Biochemist: The target is a DUF1795 domain-containing protein from Paracoccus.

Target sequence: MSTCRTESFTLTLPDEWADRSMITWVAPPSANYQVLPNLLCSRGELQQGETLDGFVNRQLRGLMAQVRNFDLMSRQNVEFGGRPAVELVFAMTPQSVVLKQRQLFFQADPDGAMVDTVVATAARENFDELASVFESIFQSVSWN

Starting minibinder: MKPYIVGVYVKEINGKLKLVTIFKQGKELFAIVKNLETDDEPIEIPAELIERDSGRIYVFILEQ

A model of the two together, with the target as the first chain:
């Protein structure tokens, strides 16, 4: 049996059912924000034979080719809670608003095909003032 | 009411990489999706989700 837990309730689910959720945690609304600062968690899947680095390359290739004003600022191999991860920092204009992201890509199971991604987003102009908040969030990681 | 961006991420949908931009406008949520493998214009896609008062938003995007 698997567990689905929200703030309000908990359900028990069949083990073979897949979690297809994406979760974003969003700062309170403010008149000064077109992009509410947010922390988003998503999951992707490696193609056969693809490495984590290859997964990241595939995403960057699409973003560089198709998203307006894409500006890669940093790509590094880092540790995330003591595990290997790839960090990206970039800006882009997906829908007429310039935003900046810091993304961490990692595999909770190094032998598995699933890639977890944690994405910190804010408007480009606000990101630097929020950088310590995002760093504190990333430094808080704990594994189950 | 002014829409806010509440999430932007890359997702593989039907074997293609897509950039998903999620907007909140009042109590409504919607997504605008850009195919990262073609020059096609972005499209708006219906989203069904469960919103939480703590600022946590769960999103389920219906594949078309």
């Amino acid at each position: 049996m698997s567990t689905c837990r929200t703030e309000s309730f908990t359900l028990t689910l069949p083990d073979e059912w897949a979690d297809r959720s994406m979760i974003t945690w969003v700062a309170p609304p403010s008149a000064n924000y077109q992009v509410l600062p947010n922390l988003l968690c998503s999951r992707g899947e490696l193609q056969q034979g693809e490495t984590l680095d290859g997964f990241v390359n595939r995403q960057l290739r699409g973003l560089m080719a198709q998203v307006r004003n894409f500006d890669l600022m940093s790509r590094q191999n880092v540790e995330f809670g003591g595990r290997p991860a790839v960090e990206l920092v970039f800006a882009m204009t997906p829908q007429s608003v310039v935003l900046k992201q810091r993304q961490l890509f990692f595999q909770a199971d190094p032998d598995g095909a699933m890639v977890d991604t944690v994405v910190a987003t804010a408007a480009r102009e606000n990101f630097d003032e929020l950088a310590s908040v995002f760093e504190s969030i990333f430094q808080s990681v704990s594994w189950n | 009411m002014k829409p806010y961006i509440v999430g932007v991420y890359v997702k593989e949908i039907n074997g293609k990489l897509k950039l998903v931009t999620i907007f909140k406008q009042g109590k409504e949520l919607f997504a605008i999706v850009k195919n990262l493998e073609t020059d096609d214009e972005p499209i708006e896609i219906p989203a069904e989700l469960i919103e939480r008062d703590s600022g946590r938003i769960y999103v389920f995007i219906l594949e078309q």

Every structure and shift in binding here comes from computation, not measurement.

In the first trial, does Y4V+V6I+Y9V compromise binding relative to the starting design?

Structural biologist: No, it's a predicted improvement, and becomes the working design. In the binder's first strand, V4 trades target Y33 for V35, and I6 adds a backbone hydrogen bond to target N38. V9 keeps target L40 but releases M22 and S42, which binder K11 now reaches. Removing the ring may make room for that lysine, though no replacement is isolated.

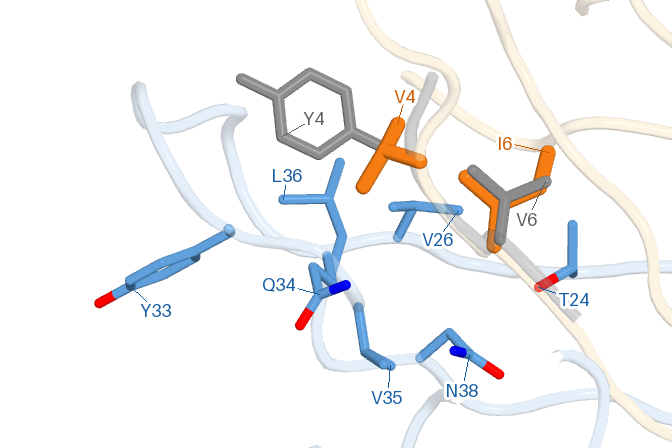
Y4V+V6I, with old side chains gray, new ones orange, and target residues including Y33, V35 and N38 blue. The close-ups each come from a single predicted structure, whose polar contacts are dashed; the text goes by what most predictions agree on, which may be fewer bonds.

Biochemist: Is G15D+R52D+I57L something I'd regret ordering?

Structural biologist: Probably; predicted binding gets far worse. Binder G15, in a loop, and R52, in strand 4, have no stable target contacts beforehand, while I57 in strand 5 pairs backbones with target T24. The variant cannot be placed reliably on the target, so contacts cannot explain the loss.

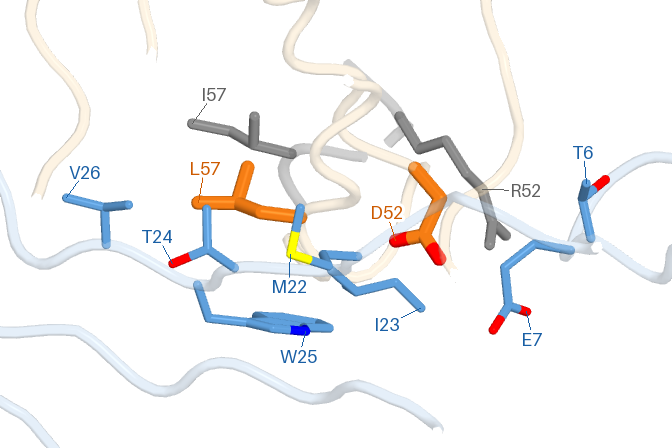
I57L+R52D overlaid on the working design's pose, near target E7, T24 and V26.

Biochemist: Is this a worse binder after D39S?

Structural biologist: No, it's predicted to bind about the same, so D39 stays. The shorter serine gives up this loop's hydrogen bond to target Q66, suggesting that the bond contributes little.

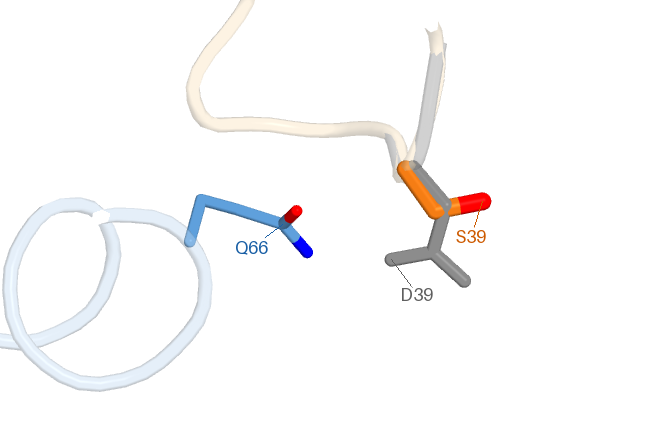
D39S beside target Q66.

Biochemist: Does L17Y+L19M+N35S strengthen the binder's hold?

Structural biologist: No, modelled binding gets weaker. In strand 2, Y17 adds a hydrogen bond to target R58 and M19 reaches target P94; position 35 remains peripheral. However, binder K34 and T38 lose hydrogen bonds to target Q66, and binder T21 leaves target Q95. The longer side chains may unsettle neighbouring contacts.

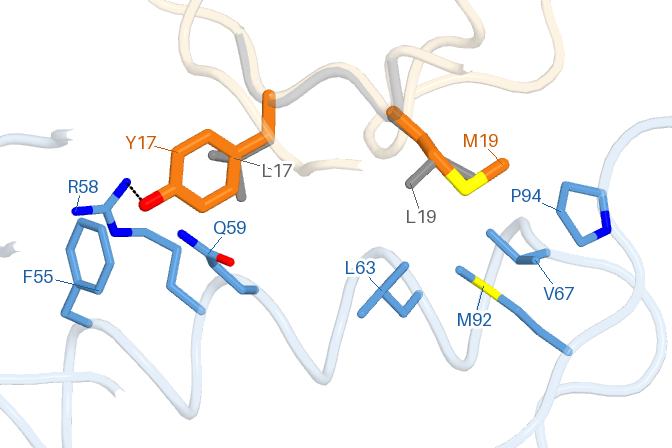
L17Y+L19M with target R58, Q59, V67, M92 and P94.

Biochemist: Could you help me understand how K11A+D53E+I61Y affects recognition of the target?

Structural biologist: Predicted recognition looks essentially the same, so the working design stands. Alanine loses the lysine's hydrogen bonds to target S42 and R43, Y61 leaves target M22, and loop position 53 stays unengaged. Binder R56 also loses its salt bridge and packing with target E7. New backbone pairing between binder Y58 and target T24 may compensate.

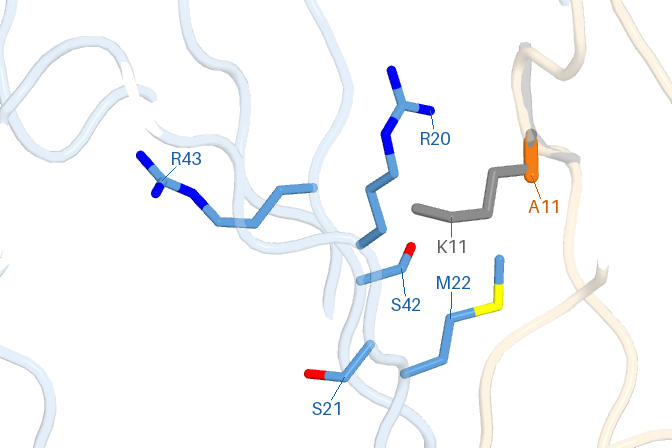
K11A near target M22, S42 and R43.

Biochemist: Would you expect R52H+Y58D+I61L to destabilise the complex?

Structural biologist: No, it's predicted to be stabilised, and this becomes the working design. H52, like the arginine, has no lasting contact here. In strand 5, D58 largely gives up the tyrosine's packing against target I23, while L61 keeps target M22. The salt bridge from binder R56 to target E7 disappears. These contacts don't explain the gain.

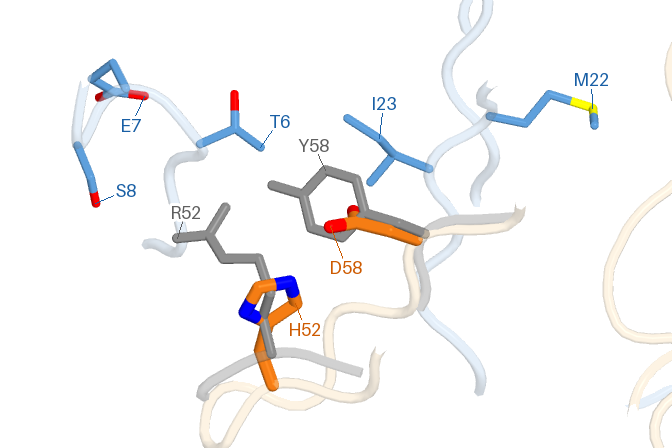
R52H+Y58D near target E7, M22 and I23.

Biochemist: Does L29G compromise binding relative to that design?

Structural biologist: No, computed binding improves, and G29 is carried forward. Neither residue at this strand 3 position makes a steady target contact, so the effect is presumably indirect. Binder G55 regains backbone pairing with target V26, binder I57 shifts its packing from target T24 to V26, and binder I6 settles against T24. Glycine may let the strands adjust.

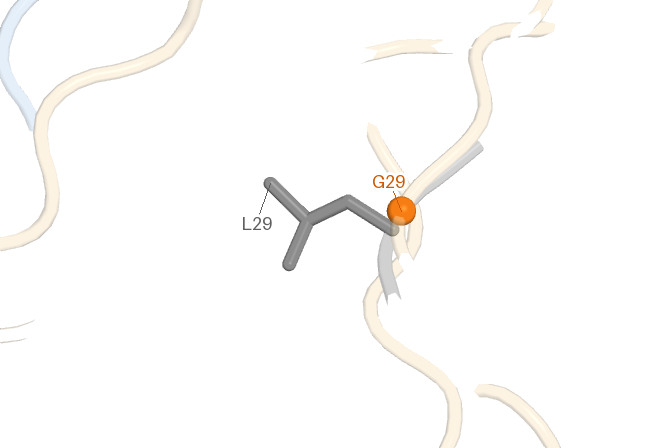
L29G, with no target residue close enough to draw.

Biochemist: Would I regret ordering V10I+G55S+R56N?

Structural biologist: Probably; predicted binding gets worse. I10 still meets target Q59 and L63, and S55 retains backbone pairing with target V26. But N56 keeps only target W25, losing E7 and I23, and binder L36 leaves target L63. Asparagine's shorter reach may matter, although the other replacements could contribute.

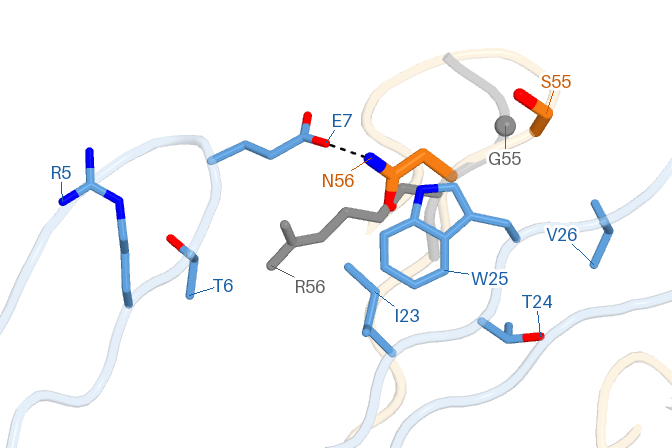
G55S+R56N with target E7, I23, W25 and V26.

Biochemist: Is the binder worse after E12F+L36V+L61G?

Structural biologist: Yes, it's predicted to bind worse. Phenylalanine cannot maintain the salt bridge from strand 1 to target R58. The loop's V36 exchanges target L63 for Q66, and G61 has no side chain to cover target M22. Lost charge pairing and lost hydrophobic packing are both plausible causes.

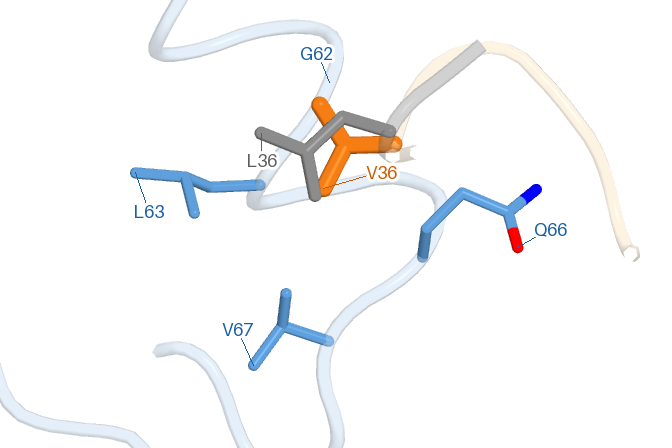
Binder L36V beside target G62, L63 and Q66.

Biochemist: Does K11F strengthen the hold on the target?

Structural biologist: No, modelled binding stays roughly where it is, and K11 remains. The ring lies against target R20, M22 and S42, but loses the hydrogen bonds to S42 and the R43 backbone. Packing may substitute for those bonds, or they may be worth little.

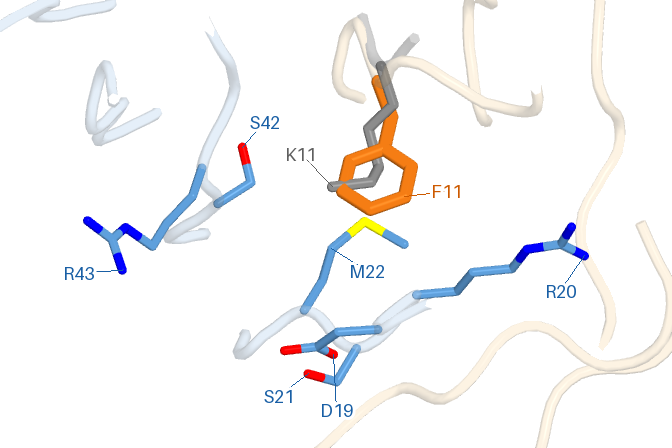
K11F among target R20, M22, S42 and R43.

Biochemist: I wonder what I32N+R56Q+I57S does to recognition.

Structural biologist: Predicted recognition suffers. N32, in strand 3, adds a hydrogen bond to target Q95, but Q56 loses target E7. S57 keeps its backbone pairing with target T24 yet loses packing on V26, whose bond to binder G55 also goes. A small polar side chain may support this strand poorly, though it isn't tested alone.

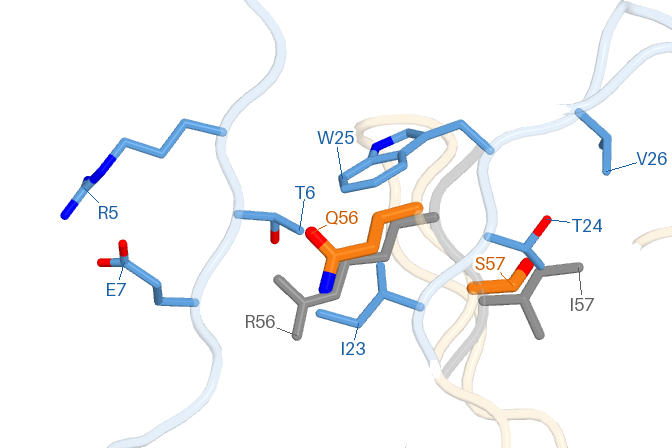
R56Q+I57S near target E7, T24, W25 and V26.

Biochemist: Would you expect G7Y+K11L+F60S to destabilise the complex?

Structural biologist: Yes, the predicted destabilisation is large. Binder G7 only grazes target N38 and L40, whereas tyrosine presses against them and against T24 and V26. L11 loses the lysine's hydrogen bonds, and S60 leaves target S21. The binder shifts, breaking its I5 backbone pairing with target Q34 and L36. Since position 11 tolerates other residues, I suspect the tyrosine wedges strand 1 away.

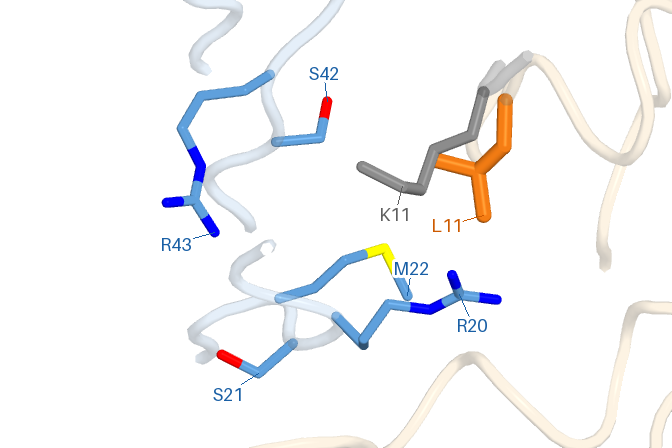
K11L near target M22, S42 and R43.

Biochemist: Does L19I compromise binding?

Structural biologist: No, its predicted binding matches the working design, which keeps L19. Either isomer rests against target V67 and M92, so this hydrophobic patch seems to accept both shapes.

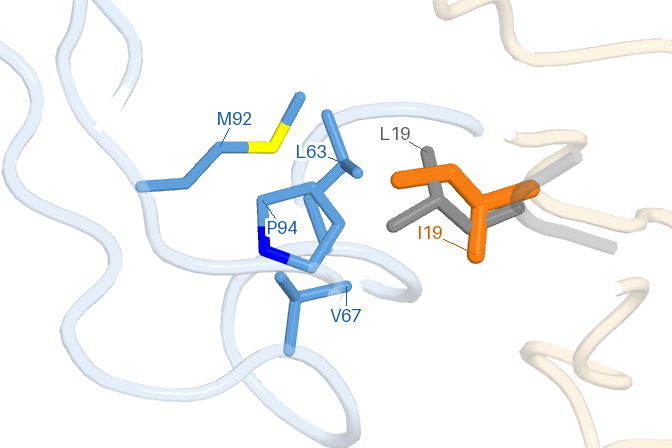
L19I beside target V67 and M92.

Biochemist: Is V8A+I22T+F23Y an order I'd regret?

Structural biologist: Not really; computed binding is about unchanged, and the working design stays. A8 loses packing with target L99 but keeps its backbone bond to Q101. In strand 2, T22 and Y23 loosen their contacts with target M22 and Q95, respectively. Extra packing by binder V9 and L19 may offset this.

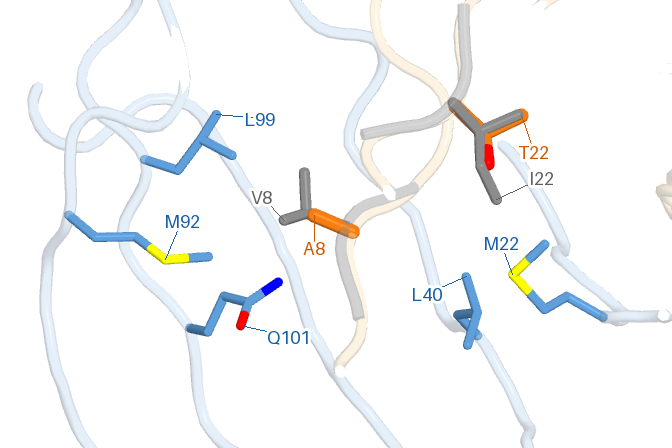
V8A+I22T with target M22, L99 and Q101.

Biochemist: Is it a worse binder after V4N+G7S+R56Y?

Structural biologist: Yes, far worse in the prediction. N4 trades packing on target Q34 for a hydrogen bond to the Y33 backbone, S7 presses on target L40, and Y56 loses target E7. Binder I6 also stops packing against target T24. Crowding at position 7 is again a suspect, but all three replacements could contribute.

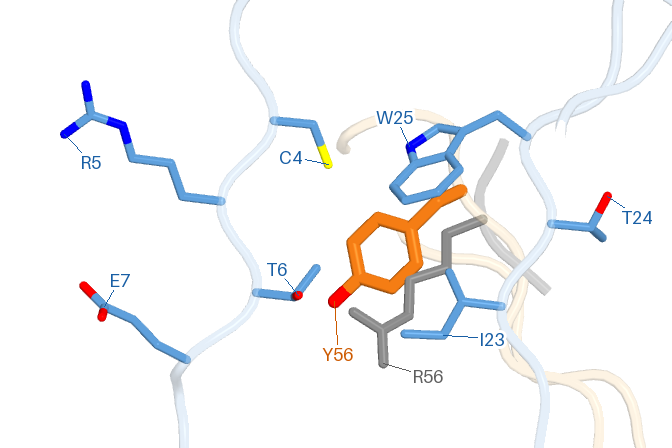
R56Y near target E7, I23 and W25.

Biochemist: Does I6V+H52D+S54N strengthen the binder's grip?

Structural biologist: No, predicted binding stays about level, and these aren't kept. V6 preserves the isoleucine's contacts with target T24, V26 and N38. Binder H52 and S54 both touch target E7 in the working design; their replacements don't, so those contacts look dispensable.

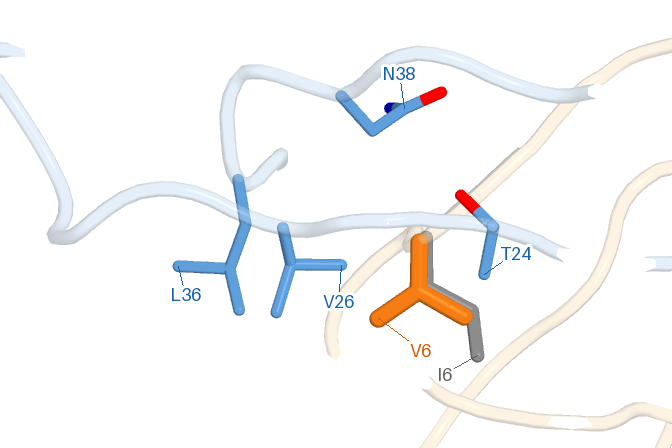
I6V with target T24, V26 and N38.

Biochemist: Which design comes out best overall?

Structural biologist: The one carrying Y4V+V6I+Y9V+L29G+R52H+Y58D+I61L, predicted to bind far better than the start.

Its sequence: MKPVIIGVVVKEINGKLKLVTIFKQGKEGFAIVKNLETDDEPIEIPAELIEHDSGRIDVFLLEQ

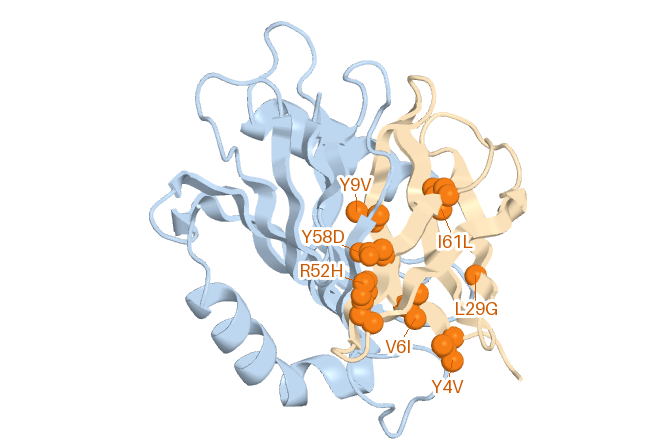
The final complex, with the target pale blue, the binder pale orange, and side chains differing from the start as orange spheres.

Biochemist: So what does this target want from a binder?

Structural biologist: The predictions favour backbone pairing supported by compact hydrophobic side chains. In strand 1, binder I5 pairs with target Q34 and L36. In strand 5, binder G55, I57 and V59 pair with target V26, T24 and M22. Around that framework, they favour valine at binder positions 4 and 9, isoleucine or valine at 6, and leucine or isoleucine at 19. Glycine at 29, away from the interface, is the only replacement with an isolated benefit.

They also favour keeping binder E12 opposite target R58, leucines at binder positions 17, 36 and 61, and the binder's long R56 across target I23 and W25. Those preferences rest on grouped replacements, and the arginine's salt bridge itself appears unnecessary. Binder positions 11, 39 and 54 seem more forgiving.

The predictions argue against adding a side chain at binder G7 or replacing R56 or I57: every trial doing so fares worse, though always alongside other changes. A new hydrogen bond seems poor compensation when the strand pairing and its surrounding packing give way.